# Mutating a nanobody against an anti-sigma factor antagonist

The target is an anti-sigma factor antagonist from Bacteroidota, or possibly one domain of it.

Target sequence: MNITESKAGEINIVSIEGRLDTTNYGELEHHLSSLTDNDEVQILLDLSQLEYISSSGLRILLMFLKKIKAAEGRFMLCSMSNDIKEIFEISGFINIFEIFDDQEAALK

Starting nanobody, numbered sequentially along the chain: QVQLVETGGGLVQPGGSLRLSCTASGFLVDLFDMTWYRQAPGKQRELVAVIKGEDGSTNYTDSVRGRFTISRDNTKNMVYLQMNSLKPEDTAVYYCNVKELGSWGQGTQVTVSS

Structure prediction before any mutation:
Amino acid sequence: MNITESKAGEINIVSIEGRLDTTNYGELEHHLSSLTDNDEVQILLDLSQLEYISSSGLRILLMFLKKIKAAEGRFMLCSMSNDIKEIFEISGFINIFEIFDDQEAALK
Amino acid sequence: QVQLVETGGGLVQPGGSLRLSCTASGFLVDLFDMTWYRQAPGKQRELVAVIKGEDGSTNYTDSVRGRFTISRDNTKNMVYLQMNSLKPEDTAVYYCNVKELGSWGQGTQVTVSS
């Protein structure tokens, strides 16, 4: 799994490539904790290169959604494949996240 | 569609036992914190028990600790509340809840009286 960070205005863009699972969810947790610990709570998670997400990965996303909302921030997702969308639908996550088709839609 | 349906309530004598069930649809119970609440007539709704989605750990309000057990069956997508040593003050409507989704069941009545 590869994680890259960039910034568009005040929004921190975190891009995930590969698989987010039990073996590596701590890497994403570390990146997101670093942002939130420094009051960078405007976050867009770009999922365009995400191939798979496990229940451990979903739990990390829910944890940070709660943390960012408590800090009055914004946690957005974009560019999900159909396979990832299906996982979010089955889990019930589609109902609680702000989800956009792509970065342009999320940033406007 | 997110739905929660509580069953298993009824009339029971003091010292008796009941098992409540909460059937969930539209989400996976092991990803969220699942909670039982109760509301007695004329009282505010109060927390009874929680099972954490993250690690399955449980917690209880003091008045039920040692008597009630929350559990889940991820295969059936269900949450349970085993209630033992029931007392008249346990009489209430019991609700299953998933806070992150803002969803409640319609409740099941538990009545403990001789």

Every structure and binding effect described here is a computed prediction, and none has been measured.

## 1. L31I, F32T and G53E

Problem: What happens when the binder takes L31I and F32T in CDR1, plus G53E in CDR2?

Solution: The candidate is predicted to be severely damaging and is dropped. In the starting design, Leu31 lies against the target's Ser55, Arg59, Ser91 and Phe93, Phe32 touches target Leu62 and Phe93, and the Gly53 backbone hydrogen-bonds to target Arg59. The mutant finds no reliable placement, and the blame cannot be divided.

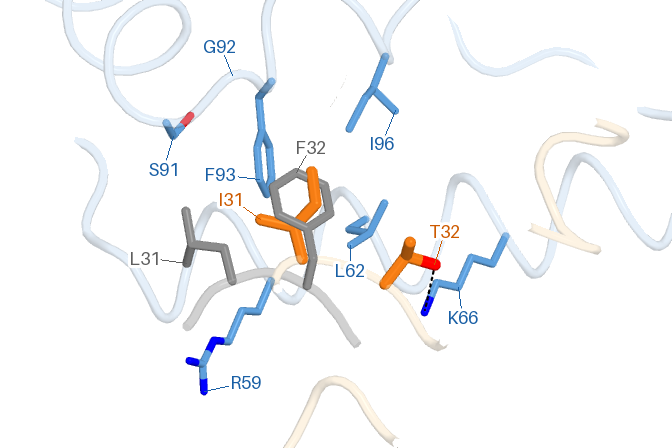
L31I and F32T near target Arg59, Leu62 and Phe93, with old side chains gray, new ones orange and target residues blue. Here and below, any dashes link polar atoms that lie close in one sampled model; the discussion ignores those that don't recur across predictions.

## 2. D30E and L101M

Problem: How does the starting design respond to D30E in CDR1 and L101M in CDR3?

Solution: This pair is predicted to be advantageous and becomes the best design so far. Glu30 keeps the salt bridge to target Arg59, though its backbone hydrogen bond disappears, as does that of the binder's Gly53. Flexible Met101 reaches target Gly92 as well as Ile96, which the binder's Phe32 now also touches. Better coverage around Ile96 may explain the gain, but neither mutation is tested alone.

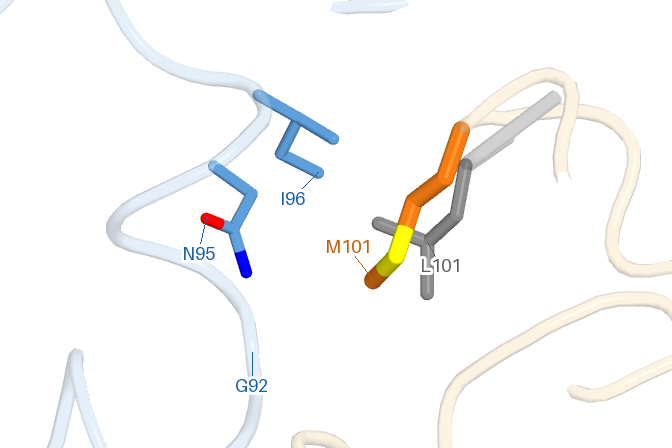
L101M beside target Gly92, Asn95 and Ile96.

## 3. G53Q

Problem: What does G53Q, which adds a polar side chain to CDR2, do?

Solution: The prediction is damaging, so Gly53 stays. Where glycine only grazes target Arg59, glutamine hydrogen-bonds to it, but the binder's Glu30 loses its salt bridge to the same arginine. The new bond seems to come at the price of a more useful one.

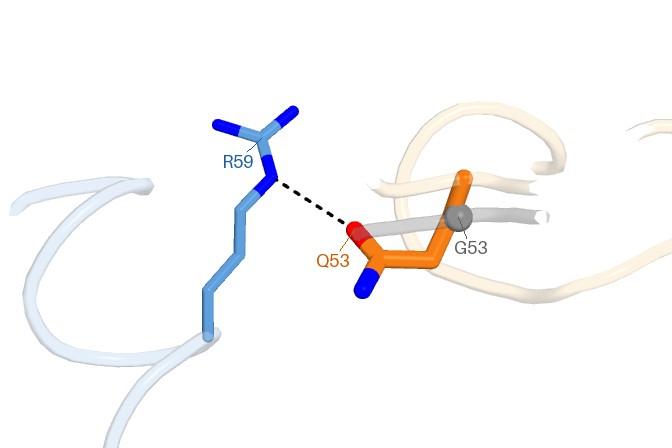
G53Q beside target Arg59.

## 4. F32Y, E54A and K99E

Problem: How do F32Y, E54A and K99E, one in each CDR, fare together?

Solution: They are predicted to be advantageous, and all carry forward. Tyr32 retains phenylalanine's contacts with target Leu62, Phe93 and Ile96, and adds hydrogen bonds to the backbone of target Ser91 and Phe93. Binder position 54 still only brushes target Arg59, and position 99 has no lasting contact. Tyrosine's hydroxyl is a plausible contributor, although its effect is not isolated.

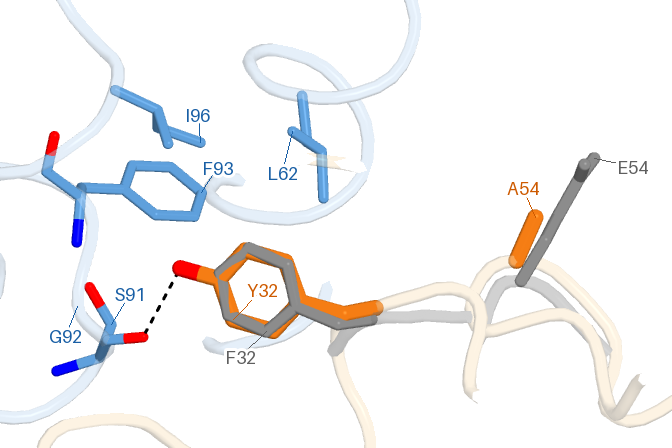
F32Y and E54A, with target Leu62, Ser91, Phe93 and Ile96.

## 5. L31K

Problem: What follows from putting a positive charge into CDR1 with L31K?

Solution: A strongly damaging effect is predicted, and the mutation is discarded. Leu31 nestles against target Leu58, Arg59 and Ser91, whereas the lysine variant has no dependable pose. Its charge would probably be partly buried beside an already positive arginine.

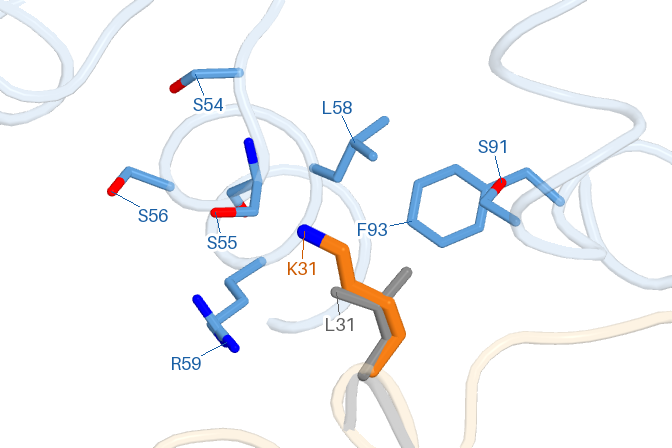
L31K laid onto the earlier design's pose, near target Leu58, Arg59 and Ser91.

## 6. F27L and Y32R

Problem: What is the effect of F27L and Y32R, both in CDR1?

Solution: The pair is predicted to be highly damaging and is rejected. No convincing complex emerges. The binder's Phe27 only skims target Ile90, Ser91 and Gly92, but Tyr32 sits against the hydrophobic Leu62, Phe93 and Ile96 of the target. That surface likely suits arginine poorly, though F27L may contribute.

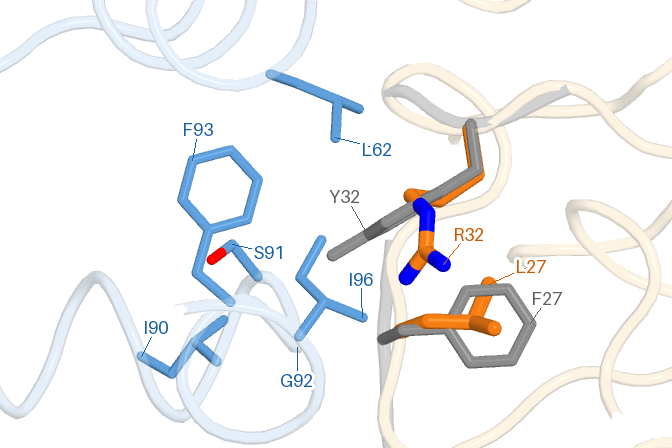
Y32R and F27L laid onto the earlier design's pose, near target Leu62, Ile90 and Phe93.

## 7. F27S, L28A and Y32F

Problem: How does CDR1 respond to the smaller side chains of F27S, L28A and Y32F?

Solution: The result is predicted to be very damaging, and the candidate is set aside. The binder's Leu28 normally rests on target Ile90 and Ser91, with a hydrogen bond between its backbone and that of Ser91. Trimming it along with Phe27 and the Tyr32 hydroxyl may remove too much support, as the model cannot settle on a pose.

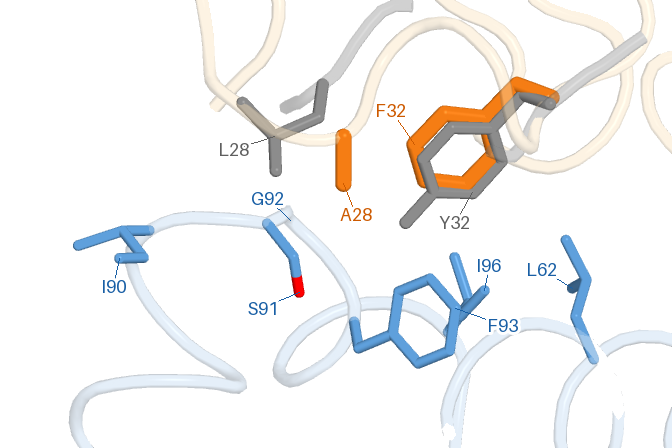
Y32F and L28A near target Ile90, Ser91 and Phe93.

## 8. G26L and Y32I

Problem: What comes of the aliphatic CDR1 mutations G26L and Y32I?

Solution: They are predicted to be severely damaging and are not kept. The binder's Gly26 lightly touches target Glu89, Ile90, Gly92 and Asn95, and Ile32 would lack tyrosine's ring and hydroxyl. With no trustworthy pose, either mutation could be responsible.

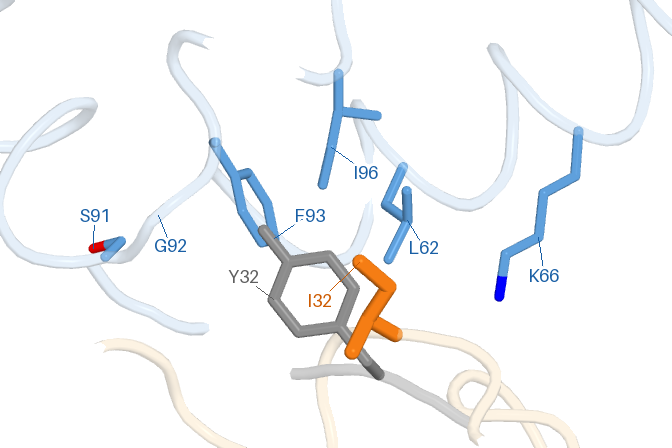
Y32I near target Leu62, Ser91, Phe93 and Ile96.

## 9. V29F, Y32F and E100V

Problem: How do V29F and Y32F in CDR1 combine with E100V in CDR3?

Solution: Predicted to be strongly damaging, this candidate goes no further. Binder position 29 stays out of steady contact, and Phe32 keeps its hydrophobic contacts without tyrosine's hydrogen bonds. Val100 touches target Ile96, giving up glutamate's contact with target Leu62 and salt bridge to Lys66. The binder's Glu30 also loses its bridge to target Arg59, so the polar losses may add up.

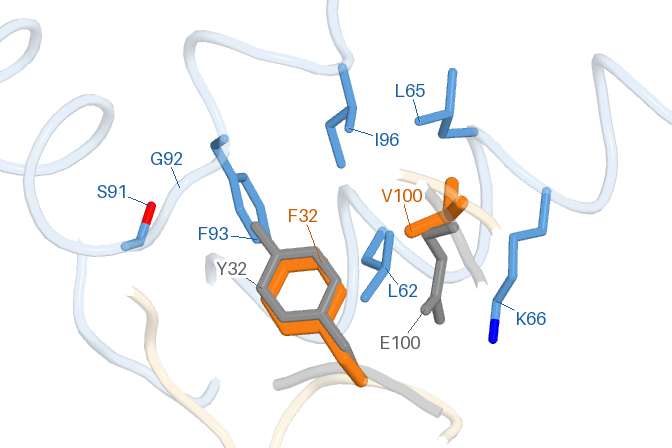
Y32F and E100V near target Leu62, Lys66, Phe93 and Ile96.

## 10. L28P, L31V and E100D

Problem: What happens with L28P and L31V in CDR1, plus E100D in CDR3?

Solution: The set is predicted to be highly damaging and is dropped, with no credible pose. Proline lacks an amide hydrogen and could disturb the backbone bond between binder position 28 and target Ser91. Shorter Val31 and Asp100 might fall short of target Leu58 and Lys66, respectively. None of these explanations is tested separately.

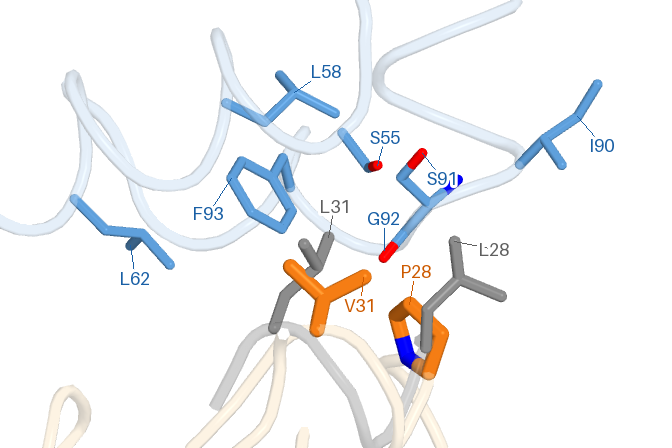
L31V and L28P near target Leu58, Ile90 and Ser91.

## 11. D33E

Problem: Does lengthening a CDR1 acid with D33E matter?

Solution: The mutation is predicted to be tolerated, with essentially no change, and Asp33 stays. Aspartate forms a salt bridge with target Lys66, while glutamate makes no stable contact. That bridge appears dispensable, perhaps because the binder's Glu100 also pairs with Lys66.

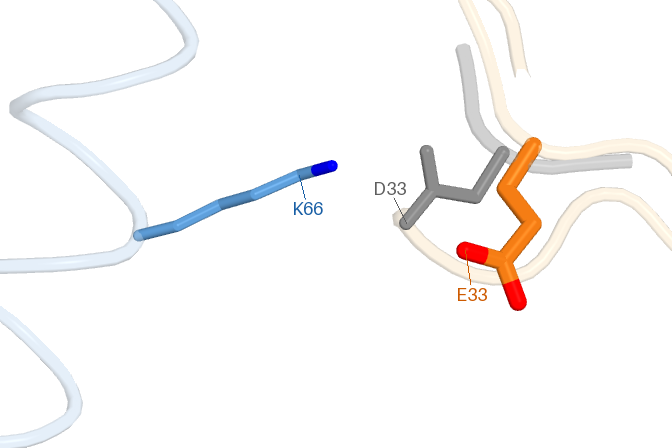
D33E beside target Lys66.

## 12. D33P

Problem: What about D33P at the same position?

Solution: Proline is predicted to be severely damaging and is rejected. It scarcely reaches target Lys66, but glutamate lost that bridge harmlessly. Here the binder's Leu31 also slips off target Arg59, and Tyr32 stops packing against target Phe93, suggesting that proline distorts the loop.

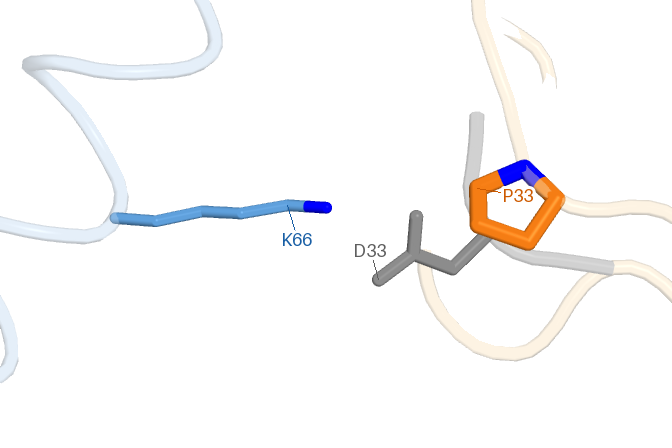
D33P beside target Lys66.

## 13. V29F, Y32F and E100L

Problem: How do V29F and Y32F fare alongside E100L?

Solution: This combination is predicted to be tolerated, roughly matching the best design so far without replacing it. The hydrogen bonds of Tyr32 and the salt bridges of Glu30 and Glu100 vanish, as in candidate 9. However, Leu100 reaches target Lys69 as well as Ile96, and the binder's Glu99 takes over pairing with target Lys66. Only position 100 differs between these candidates, so leucine suits this background far better than valine, possibly through those extra contacts.

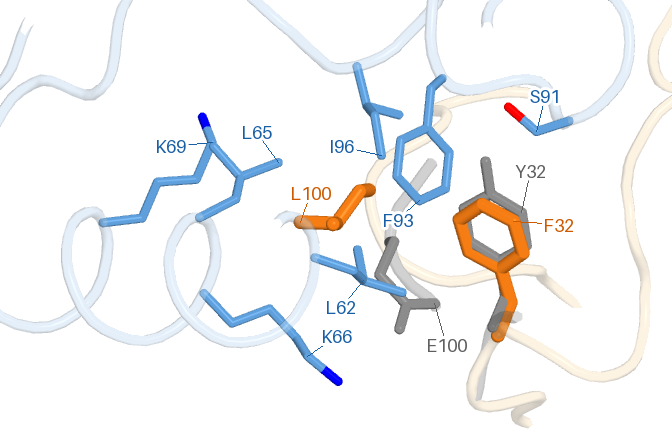
Y32F and E100L near target Lys66, Lys69, Phe93 and Ile96.

## 14. G26T

Problem: What does G26T do at the start of CDR1?

Solution: It is predicted to be damaging, so Gly26 remains. Both residues make only glancing contact with target Glu89, Ile90, Gly92 and Asn95, which leaves the result unexplained. The loop may need glycine's backbone freedom.

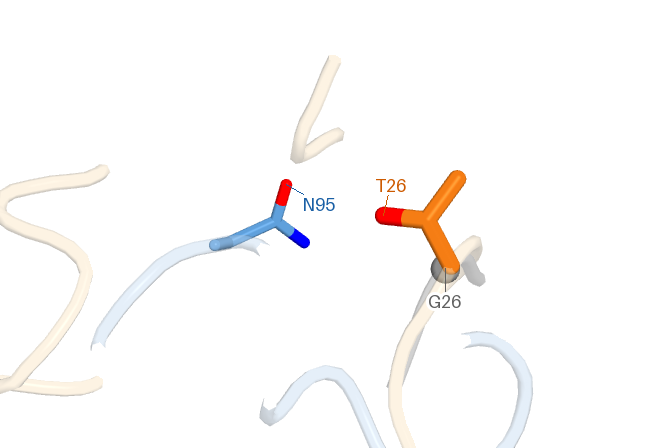
G26T beside target Asn95.

## 15. E30D, G53R and E100Y

Problem: What is the combined effect of E30D, G53R and E100Y across the CDRs?

Solution: The prediction is strongly damaging, and none is kept. Asp30 preserves the salt bridge to target Arg59. Tyr100 touches target Leu62, Lys66 and Ile96 but cannot form a salt bridge, while the binder's Arg53 and Lys52 both sit near that positive Lys66. Repulsion is a likely factor, and the binder's Leu28 also loses its backbone bond to target Ser91.

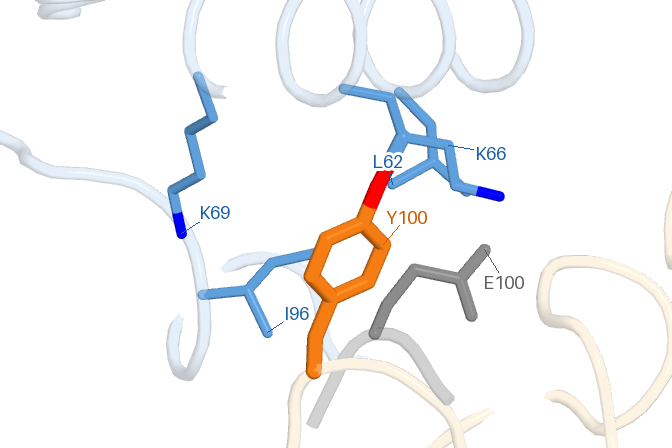
E100Y near target Leu62, Lys66, Lys69 and Ile96.

## 16. Y32V

Problem: How does the single CDR1 mutation Y32V fare?

Solution: Valine is predicted to be very damaging, and Tyr32 stays. The short side chain hardly reaches target Leu62 and Phe93 and makes none of tyrosine's hydrogen bonds. The binder's Glu30 also loses its salt bridge to target Arg59. Since phenylalanine works in some backgrounds, the aromatic ring probably matters more than the hydroxyl.

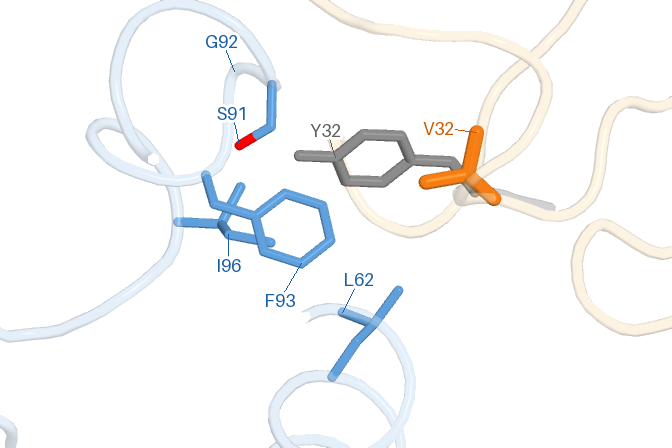
Y32V near target Leu62, Ser91, Phe93 and Ile96.

## 17. F27Y, E30S and G53L

Problem: What results from F27Y and E30S in CDR1, with G53L in CDR2?

Solution: The trio is predicted to be highly damaging and is discarded. Ser30 cannot reproduce glutamate's salt bridge to target Arg59, and Leu53 adds bulk near that arginine. The pose is too uncertain to confirm either explanation or to clear F27Y.

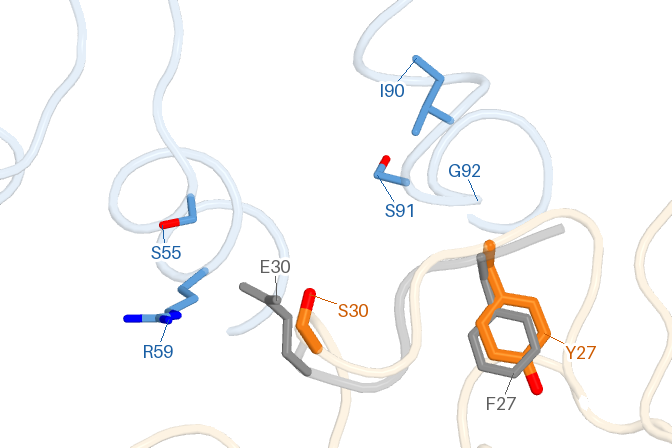
F27Y and E30S near target Arg59, Ile90 and Ser91.

## 18. F27Y

Problem: What does F27Y do by itself?

Solution: Alone it is predicted to be damaging, though less so than the preceding trio, and Phe27 is retained. Either ring merely skims target Ile90, Ser91 and Gly92, so the contacts do not explain the penalty.

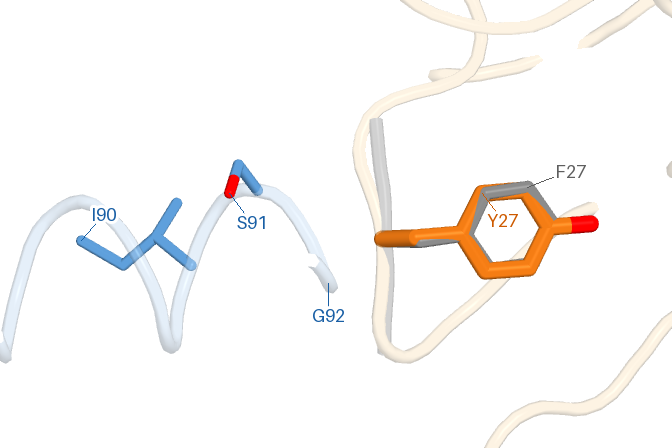
F27Y beside target Ile90, Ser91 and Gly92.

## 19. L31F

Problem: What happens when L31F introduces another ring into CDR1?

Solution: The mutation is predicted to be advantageous and is kept. Phe31 retains leucine's contacts with target Leu58, Arg59 and Ser91 and extends to Ser55 and Phe93. The backbones of the binder's Glu30 and Gly53 regain hydrogen bonds to target Arg59. The binder's Tyr32 adds one to the backbone of target Gly92, while leaving Leu62 and Ile96. The larger ring seems to fill this site more completely.

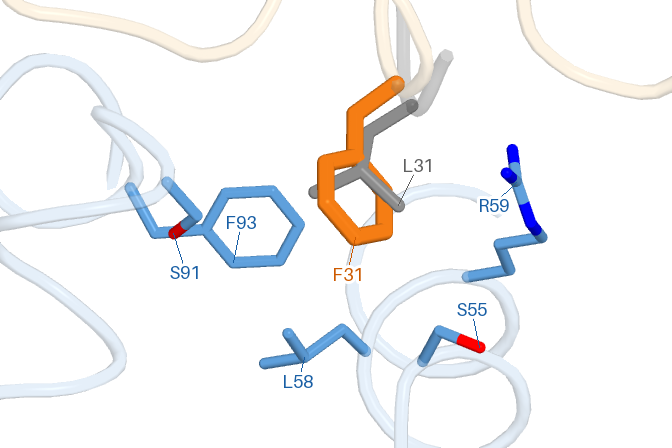
L31F among target Ser55, Leu58, Arg59, Ser91 and Phe93.

## What this target wants from a binder

Candidate 19 is the best design overall, carrying D30E, L31F, F32Y, E54A, K99E and L101M. It is predicted to be strongly advantageous relative to the start, although its modelled interface is only moderately certain.

Final sequence: QVQLVETGGGLVQPGGSLRLSCTASGFLVEFYDMTWYRQAPGKQRELVAVIKGADGSTNYTDSVRGRFTISRDNTKNMVYLQMNSLKPEDTAVYYCNVEEMGSWGQGTQVTVSS

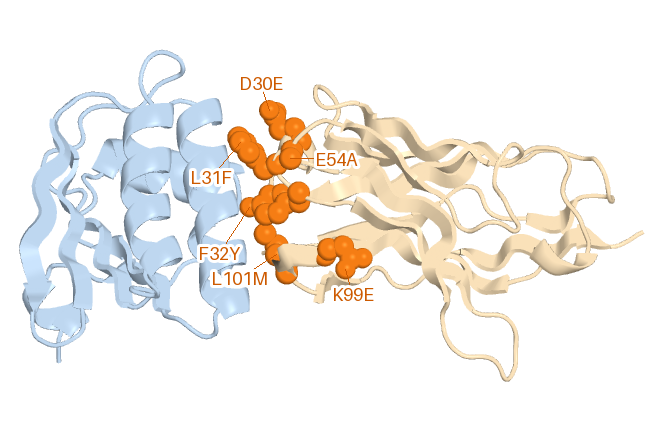
The final complex, with the target pale blue, the binder pale orange and side chains that differ from the start as orange spheres.

The predictions favor an interface carried mainly by CDR1. Binder positions 31 and 32 do best with aromatic rings: phenylalanine against the target's helical Ser55, Leu58, Arg59 and Phe93, and tyrosine bonding to the target backbone from Ser91 to Phe93. Beside them, the binder's Leu28 holds target Ile90 and Ser91, while its Met101 covers target Gly92, Asn95 and Ile96.

Acids suit the target's positive residues, with binder Glu30 facing Arg59, and binder Asp33 and Glu100 facing Lys66. Individual salt bridges appear negotiable, and leucine can serve at position 100 in one background.

The predictions also favor keeping the binder's Gly26, Phe27 and Gly53. They argue against lysine at position 31, valine at 32, proline at 33 and, more tentatively, positive charge near target Lys66.